# Tuning an antibody Fv against a putative quinol monooxygenase

The target is a putative quinol monooxygenase from Plasticicumulans sp.

Target sequence: MLTVIARIEARPEFAACLKQAMLALLAPTRAEPGCLAYELLESSDDPALIFFHERWADRDALEAHWQSAHLLAYRDATKGWIDRRELTVLRPVEP

Starting Fv, numbered sequentially along each chain: VH: DVQLQESGPSLVKPSQTLSLTCSVTGDSISSNAWSWIRKFPGNRLEYMGYVYYRDSTRYNPSLKSRISITRDTSKNQYYLDLNSVTTEDTATYYCANITLDYWGQGTLVTVSA VL: DIVLTQSPATLSVTPGNSVSLSCRASQSVFAFLHWYQQKSHESPRLLIKYAKTLNSGIPSRFSGSGSGTDFTLSINSVETEDFGMYFCQQDLNELTTFGGGTKLEIK

Backbone model:
């Protein structure tokens, strides 16, 4: 099981339209095989600072997501709206 | 069918401003972001920057204040201005969309005294 | 900035043989790495998008693999029309960057 934290700093003038495009990702992503959780979050203090918090069954599911038509269309449509994107892929610490 | 075509001078003198036009057909430039890329002698590609929605721009830091990318949606054209050129700015210049899947044919600009 | 390092700089091959071209990123770009071909006097041509997805109209002898920092473009049974320059390009963040290129030439 993998956790992904995607930290996105929007260009401020595009933050609202970016969030609308991000909202449109939720349903098709949650329907993907191996998607266990997919949440869109925003900073309570900075409307241009946005996060995805994701849970994926395994690496194959996550890599299939990165190749998905809906994610690729989203990245193409939102190119130029984002200042910085950081993705962190995490797994549980095992006892 | 999106098509891009570069136009402008093929020879520019050092210290002058290099000015190029990209003409776009098959799509409106107001609905997307539009890039300039150059290829140096020796085959190195450099992404120069783009112009986007509401004339928002982003430039390669290596070009700093020398570069300006602007657009005219009524002509469906966008432009590159590169100030204070040197012989190191000799390159083939390309216009392209933001996803770099549609490119112009390229135009060679030589900077020479 | 994310630096892409391509190797080898030049690769000589006899037509009919298979080759692999390498692109290494200075930090993870996940799957957001693309491959271009440029022949003499032509514009760059998108071959592979998002590390593995063959672009429309590209022959199936081209394929891409890798994720994170290490990426490979493979050409199965090289044809004479395949000689030219090959570039990797990343678009994870900010302004896009290109690798230094690999020249594929006839042996």
């Amino acid at each position: 099981m993998l956790t992904v934290i995607a930290r996105i700093e929007a260009r401020p003038e595009f933050a609202a339209c970016l969030k609308q495009a991000m909202l449109a990702l939720l349903a098709p992503t949650r329907a993907e095989p191996g998607c266990l959780a997919y949440e869109l979050l925003e900073s309570s203090d900075d409307p241009a600072l946005i996060f995805f918090h994701e849970r994926w069954a395994d690496r194959d599911a996550l890599e299939a997501h990165w190749q998905s038509a809906h994610l690729l269309a989203y990245r193409d449509a939102t190119k130029g709206w984002i200042d910085r994107r950081e993705l962190t892929v995490l797994r549980p610490v095992e006892p | 069918d999106v098509q891009l075509q570069e136009s402008g001078p093929s020879l520019v003198k050092p210290s002058q401003t290099l000015s190029l036009t990209c003409s776009v057909t098959g799509d409106s430039i107001s609905s997307n972001a539009w890039s300039w890329i150059r290829k140096f002698p020796g085959n190195r590609l450099e992404y120069m920057g783009y112009v986007y929605y509401r004339d928002s721009t982003r430039y390669n830091p290596s070009l700093k204040s020398r570069i300006s990318i602007t657009r005219d949606t009524s002509k469906n054209q966008y432009y590159l201005d590169l100030n204070s050129v040197t012989t190191e700015d000799t390159a083939t210049y390309y216009c392209a969309n933001i996803t770099l899947d549609y490119w112009g044919q390229g135009t060679l600009v030589t900077v020479s005294a | 900035d994310i630096v892409l390092t391509q190797s080898p700089a030049t690769l000589s091959v006899t037509p009919g043989n298979s080759v692999s071209l390498s692109c290494r990123a200075s930090q993870s770009v996940f799957a957001f790495l693309h491959w271009y071909q440029q022949k003499s006097h032509e514009s760059p041509r998108l071959l592979i998008k998002y590390a593995k997805t063959l672009n429309s109209g590209i022959p199936s002898r081209f394929s891409g693999s890798g994720s994170g920092t290490d990426f490979t473009l493979s050409i199965n049974s090289v044809e004479t029309e395949d000689f030219g320059m090959y570039f990797c390009q990343q678009d994870l963040n900010e302004l896009t960057t290109f690798g230094g290129g690999t020249k594929l030439e006839i042996k």

Nothing here comes from an assay: every structure and every effect on binding is a model's prediction.

## Light N to Y at position 93

The predicted effect of this change is unfavorable, so the starting design remains the parent. Light N93, in CDR-L3, hydrogen bonds to the backbone of target R85. With tyrosine there, the complex has no reliable pose. The ring may be too bulky this close to the target strand.

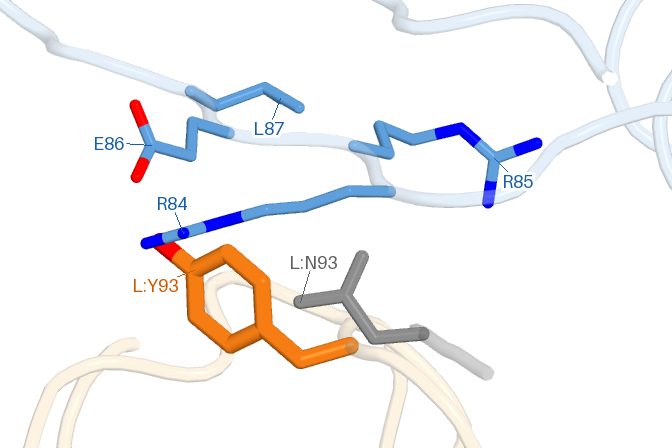
Light N to Y at position 93 near target R84, R85 and L87, with the old side chain gray, the new one orange and the target blue. Throughout, dashed lines are the polar contacts of just the one model drawn; the description keeps to bonds found in a majority of the models.

## Light L to F at position 92

This variant is computed to bind better and becomes the parent. Light F92 keeps leucine's backbone hydrogen bond to target R85 and adds side-chain contact with R85 and L87. A flat ring plausibly covers the arginine's aliphatic stem and the neighboring leucine more fully.

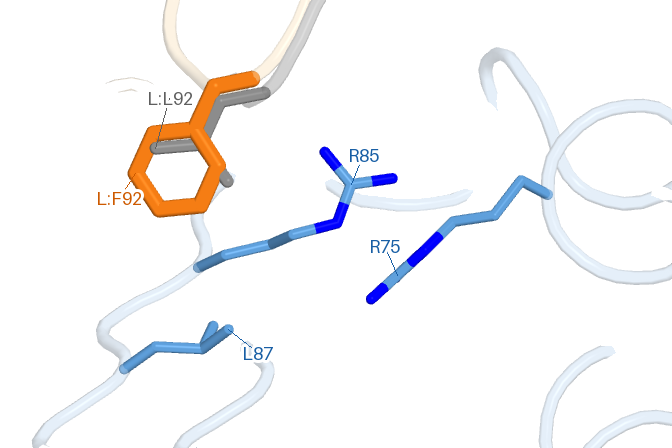
Light L to F at position 92, with target R75, R85 and L87.

## Heavy T to V at position 57, light F to L at position 30

The pair is expected to bind far more weakly and is dropped. In the parent, heavy T57 in CDR-H2 makes a backbone hydrogen bond to target R11, while light F30 in CDR-L1 rests against W66 and L87. The variant has no dependable pose, so contacts cannot show which change is responsible.

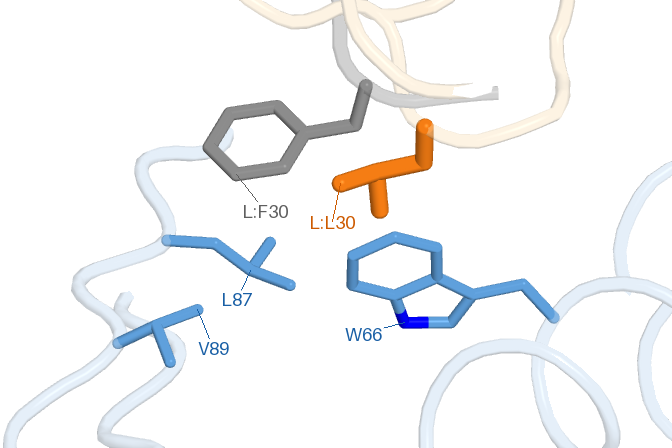
Light F to L at position 30, with target W66, L87 and V89.

## Light A to D at position 31

Introduced into the parent, this change improves predicted binding and is kept. Light A31 only grazes target W66 and Q67, whereas aspartate hydrogen bonds to Q67 and forms a salt bridge with R75. The likely benefit is that an almost idle position now offers a carboxylate to a hydrogen-bond donor and a positive charge.

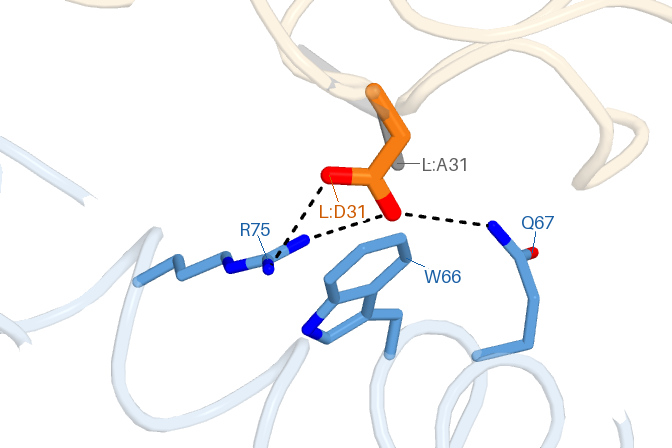
Light A to D at position 31, with target W66, Q67 and R75.

## Heavy R to Y at position 54 and S to D at position 56, light E to L at position 94

The modelled consequence is greatly weakened binding, and the parent stays. Heavy R54 and light E94 only brush target E13 and D83, respectively, but heavy S56 hydrogen bonds to both R11 and E13 and touches F14. Aspartate there could repel E13, though with several changes and no trustworthy pose, that is a guess.

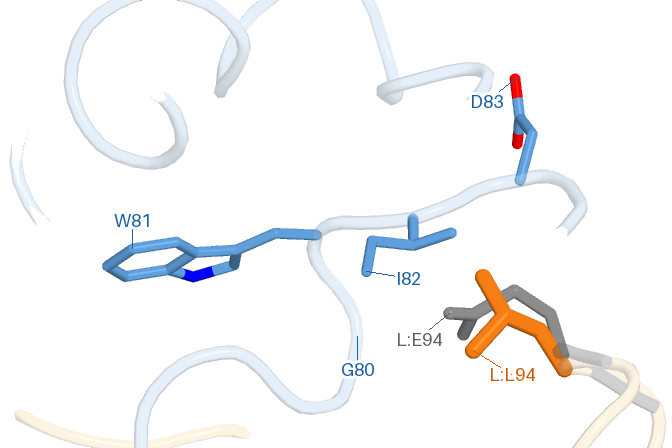
Light E to L at position 94, laid onto the earlier design's pose, with target G80, W81, I82 and D83.

## Light F to I at position 30

For predicted binding, this change is inconsequential, and it is not kept. Light F30 now leans on target L87, and isoleucine reaches both W66 and L87. Light S67 gains a hydrogen bond to target E63, while some packing elsewhere slips away. This hydrophobic patch apparently does not require a ring.

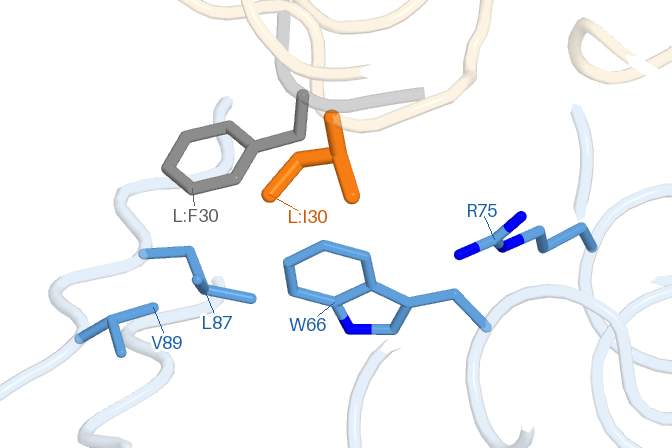
Light F to I at position 30, with target W66, R75, L87 and V89.

## Heavy R to K at position 58, light F to Y at position 32

The computed effect is favorable, and both changes carry forward. Light Y32 still lies against target R75 and R85, and it adds a hydrogen bond to R85. Heavy K58 gives up arginine's salt bridge with target D83, and light Y50 and T53 lose hydrogen bonds to Q67. Tyrosine suits a spot between arginines, offering both a ring and an acceptor, but its share of the gain is not isolated.

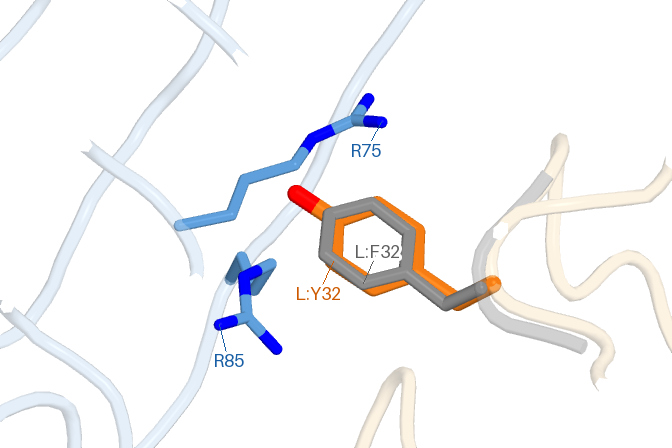
Light F to Y at position 32, with target R75 and R85.

## Heavy R to K at position 54, light N to G at position 93 and T to D at position 96

Against the parent, the prediction comes out better, so this set is adopted. Light T96 has no stable contact, while D96 forms a salt bridge with target K79. Light G93 gives up asparagine's contacts with target R84 and R85, and heavy position 54 remains at the fringe of E13. Elsewhere, heavy K58 gains a hydrogen bond to the target D83 backbone, and light Y32 loses its bond to R85. The new charge pair is a plausible contributor, although glycine's flexibility could also matter.

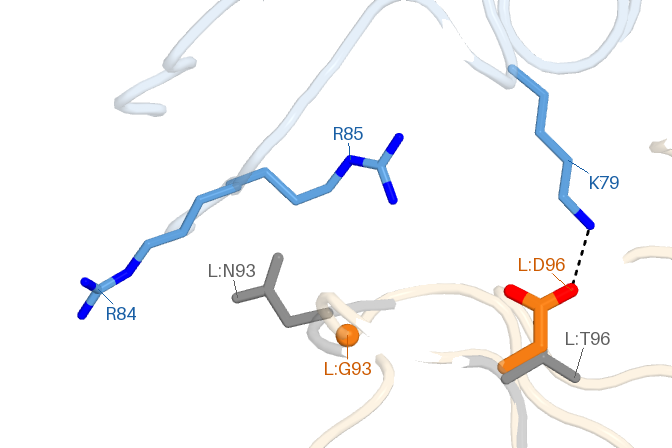
Light N to G at position 93 and T to D at position 96, with target K79, R84 and R85.

## Heavy K to R at position 58, light Y to F at position 50 and E to A at position 94

This variant is expected to bind much more weakly and is set aside. Heavy R58 regains its salt bridge with target D83. However, light F50 in CDR-L2 loses tyrosine's hydrogen bond and packing with target D76, and light A94 loses the salt bridge that glutamate now makes with R84. Those losses may outweigh the restored charge pair.

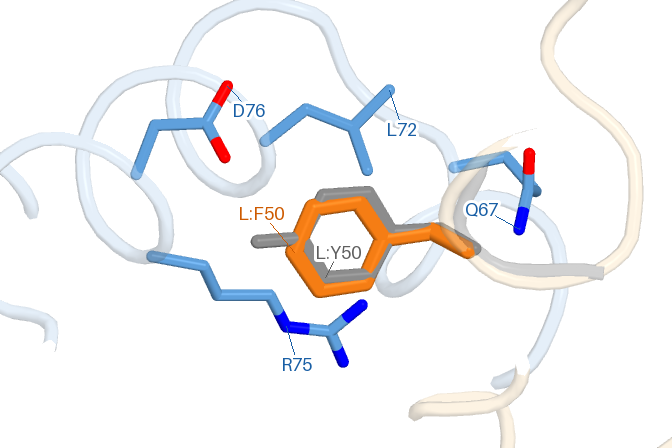
Light Y to F at position 50, with target Q67, L72, R75 and D76.

## Light F to V at position 30

In the model this is a neutral change, so phenylalanine stays. Light V30 contacts target W66 and L87 just as F30 does in this parent. With isoleucine also tolerated, the patch seems to accept hydrophobic side chains of quite different sizes.

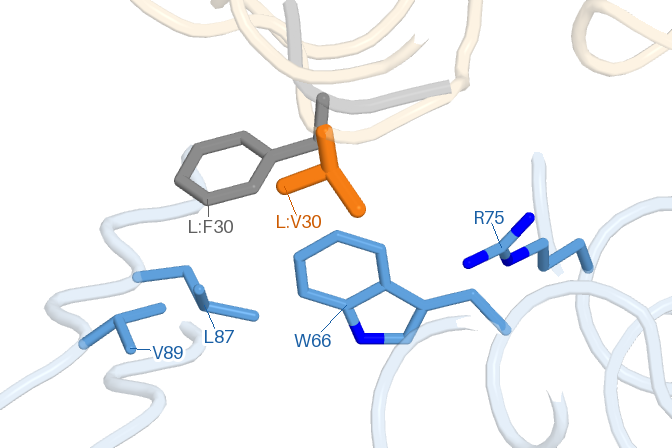
Light F to V at position 30, with target W66, R75, L87 and V89.

## Heavy T to V at position 99, light Y to H at position 32 and Y to M at position 50

The predicted consequence is weaker binding, and none is kept. Heavy position 99, in CDR-H3, shifts from target D76 to R75 and K79. Light H32 hydrogen bonds to target R85 but loses tyrosine's packing against both arginines and its bond to R75. Light M50 still meets L72 and R75 but leaves D76. Light H34 and D91 pick up R75, apparently without making up for these losses.

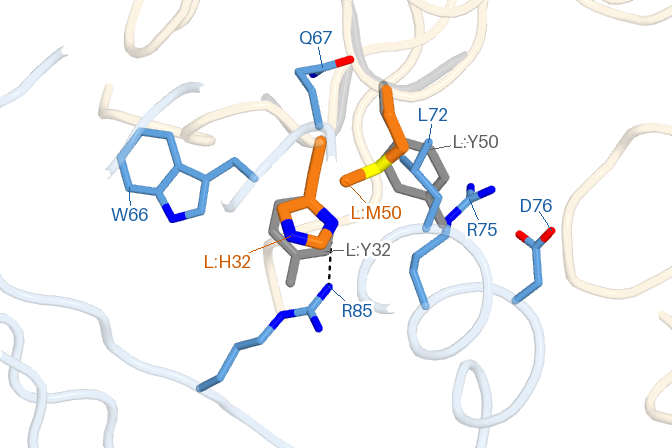
Light Y to M at position 50 and Y to H at position 32, with target Q67, L72, R75, D76 and R85.

## Heavy S to R at position 56 and I to E at position 98

For modelled binding this pair is very harmful, and the parent stands. Heavy S56 bridges target R11 and E13, while heavy I98 lies along K79 and makes a backbone hydrogen bond to it. No convincing pose emerges for the variant. Arginine might crowd or repel R11, and glutamate might sacrifice hydrophobic contact with the lysine's stem, but neither idea is tested alone.

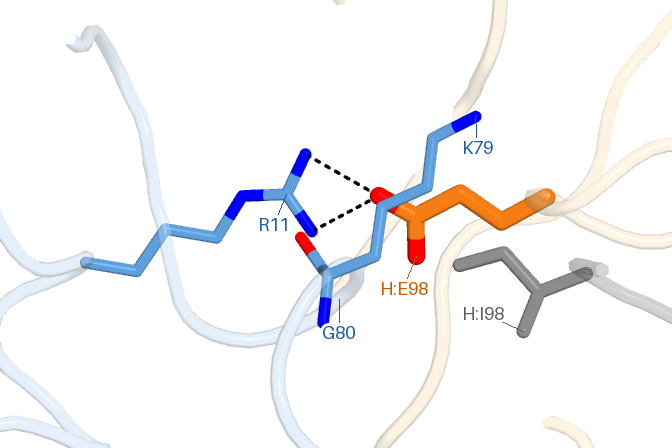
Heavy I to E at position 98, with target R11, K79 and G80.

## Heavy S to D at position 56, light Y to T at position 32

The predicted effect is strongly unfavorable, so both are discarded. Heavy D56 forms a salt bridge with target R11 but sits close to the negative E13, where serine bonds to both. Light T32 hardly reaches target R75 and R85, and light F92 loses its backbone bond to R85. Charge repulsion and the missing ring could each contribute.

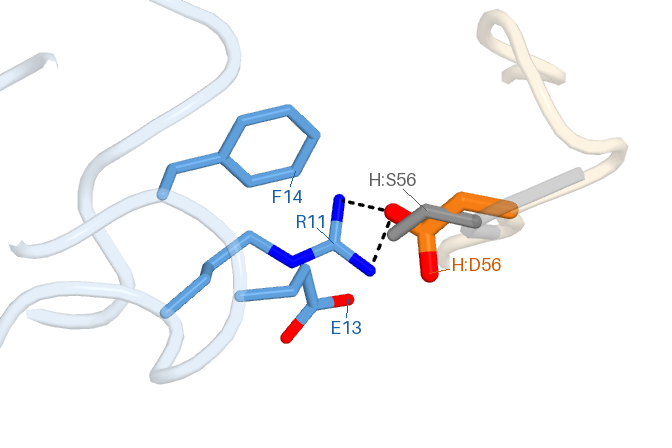
Heavy S to D at position 56, with target R11, E13 and F14.

## Heavy Y to D at position 52, Y to S at position 53 and S to N at position 56

Computed binding is about equivalent, and the parent is unchanged. Heavy D52 keeps contact with target F14, loses W81, and pairs with R11 at the cost of approaching E13. Heavy S53 largely withdraws from F14, and heavy N56 bonds to E13 but not R11. Meanwhile, heavy K54 settles against target E13 and F14, and heavy T99 reaches K79. Gains and losses seem to cancel.

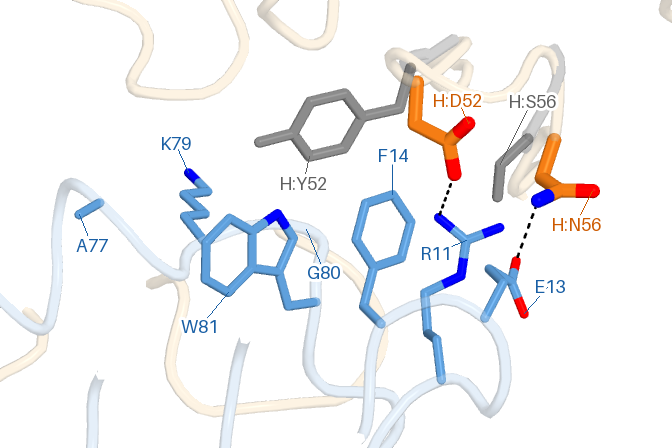
Heavy Y to D at position 52 and S to N at position 56, with target R11, E13, F14 and W81.

## Heavy Y to T at position 52 and Y to S at position 53

This variant is expected to bind more strongly and becomes the parent. Heavy T52 retains target F14 but gives up tyrosine's packing and hydrogen bond with W81, while heavy S53 just skims F14. Again, heavy K54 gains contact with target E13 and F14, and heavy T99 with K79. Smaller side chains may let the loop seat differently. Unlike the previous trial, this one adds no acid near E13 and leaves heavy S56 bonded to both R11 and E13, which may explain the difference.

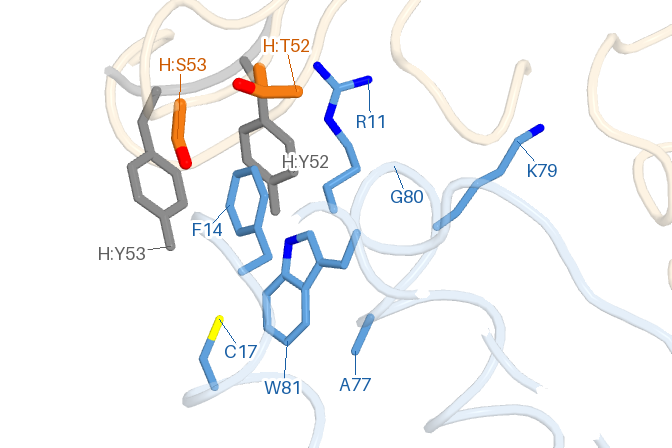
Heavy Y to T at position 52 and Y to S at position 53, with target R11, F14 and W81.

## Light Y to L at position 50 and F to A at position 92

These changes are a large setback for predicted binding and are not kept. Light L50 holds on to target R75 but loses Q67, L72 and D76. Light A92 loses the packing with R85 and L87 and the backbone bond to R85. New salt bridges, heavy K58 to target D83 and light D91 to target R85, evidently do not compensate.

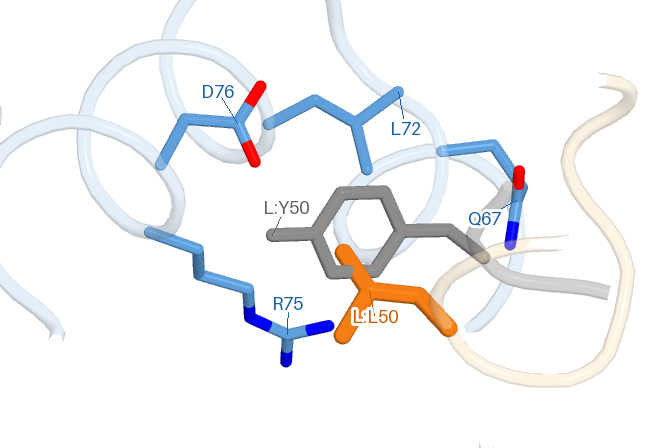
Light Y to L at position 50, with target Q67, L72, R75 and D76.

## The best design and what the target favors

The best design carries heavy T52, S53, K54 and K58 with light D31, Y32, F92, G93 and D96. It has a confidently modelled interface and is predicted to bind far better than the start.

Final sequence: VH: DVQLQESGPSLVKPSQTLSLTCSVTGDSISSNAWSWIRKFPGNRLEYMGYVTSKDSTKYNPSLKSRISITRDTSKNQYYLDLNSVTTEDTATYYCANITLDYWGQGTLVTVSA VL: DIVLTQSPATLSVTPGNSVSLSCRASQSVFDYLHWYQQKSHESPRLLIKYAKTLNSGIPSRFSGSGSGTDFTLSINSVETEDFGMYFCQQDFGELDTFGGGTKLEIK

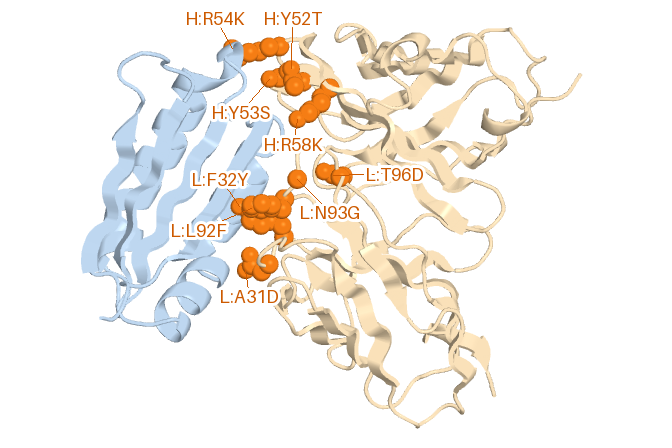
The final complex, with the target pale blue, the binder pale orange and side chains that differ from the start as orange spheres.

The predictions favor acids facing the target's basic residues: light D31 at R75, D91 and D96 at K79, and E94 at R84. They also favor rings at light F92, against R85 and L87, and light Y32, against R75 and R85. Of these, only D31 and F92 are supported by single changes.

Light Y50 looks worth keeping, since every replacement loses target D76 and belongs to a variant with weaker predicted binding, though always alongside other changes. Light position 30 accepts F, I or V against target W66 and L87.

On the heavy chain, the predictions favor small, neutral polar residues at 52, 53 and 56, near target R11, E13 and F14, with I98 and T99 lying against K79. They argue against tyrosine at light 93 and, less certainly, against a charge at heavy 56 or shrinking the rings at light 32 and 92.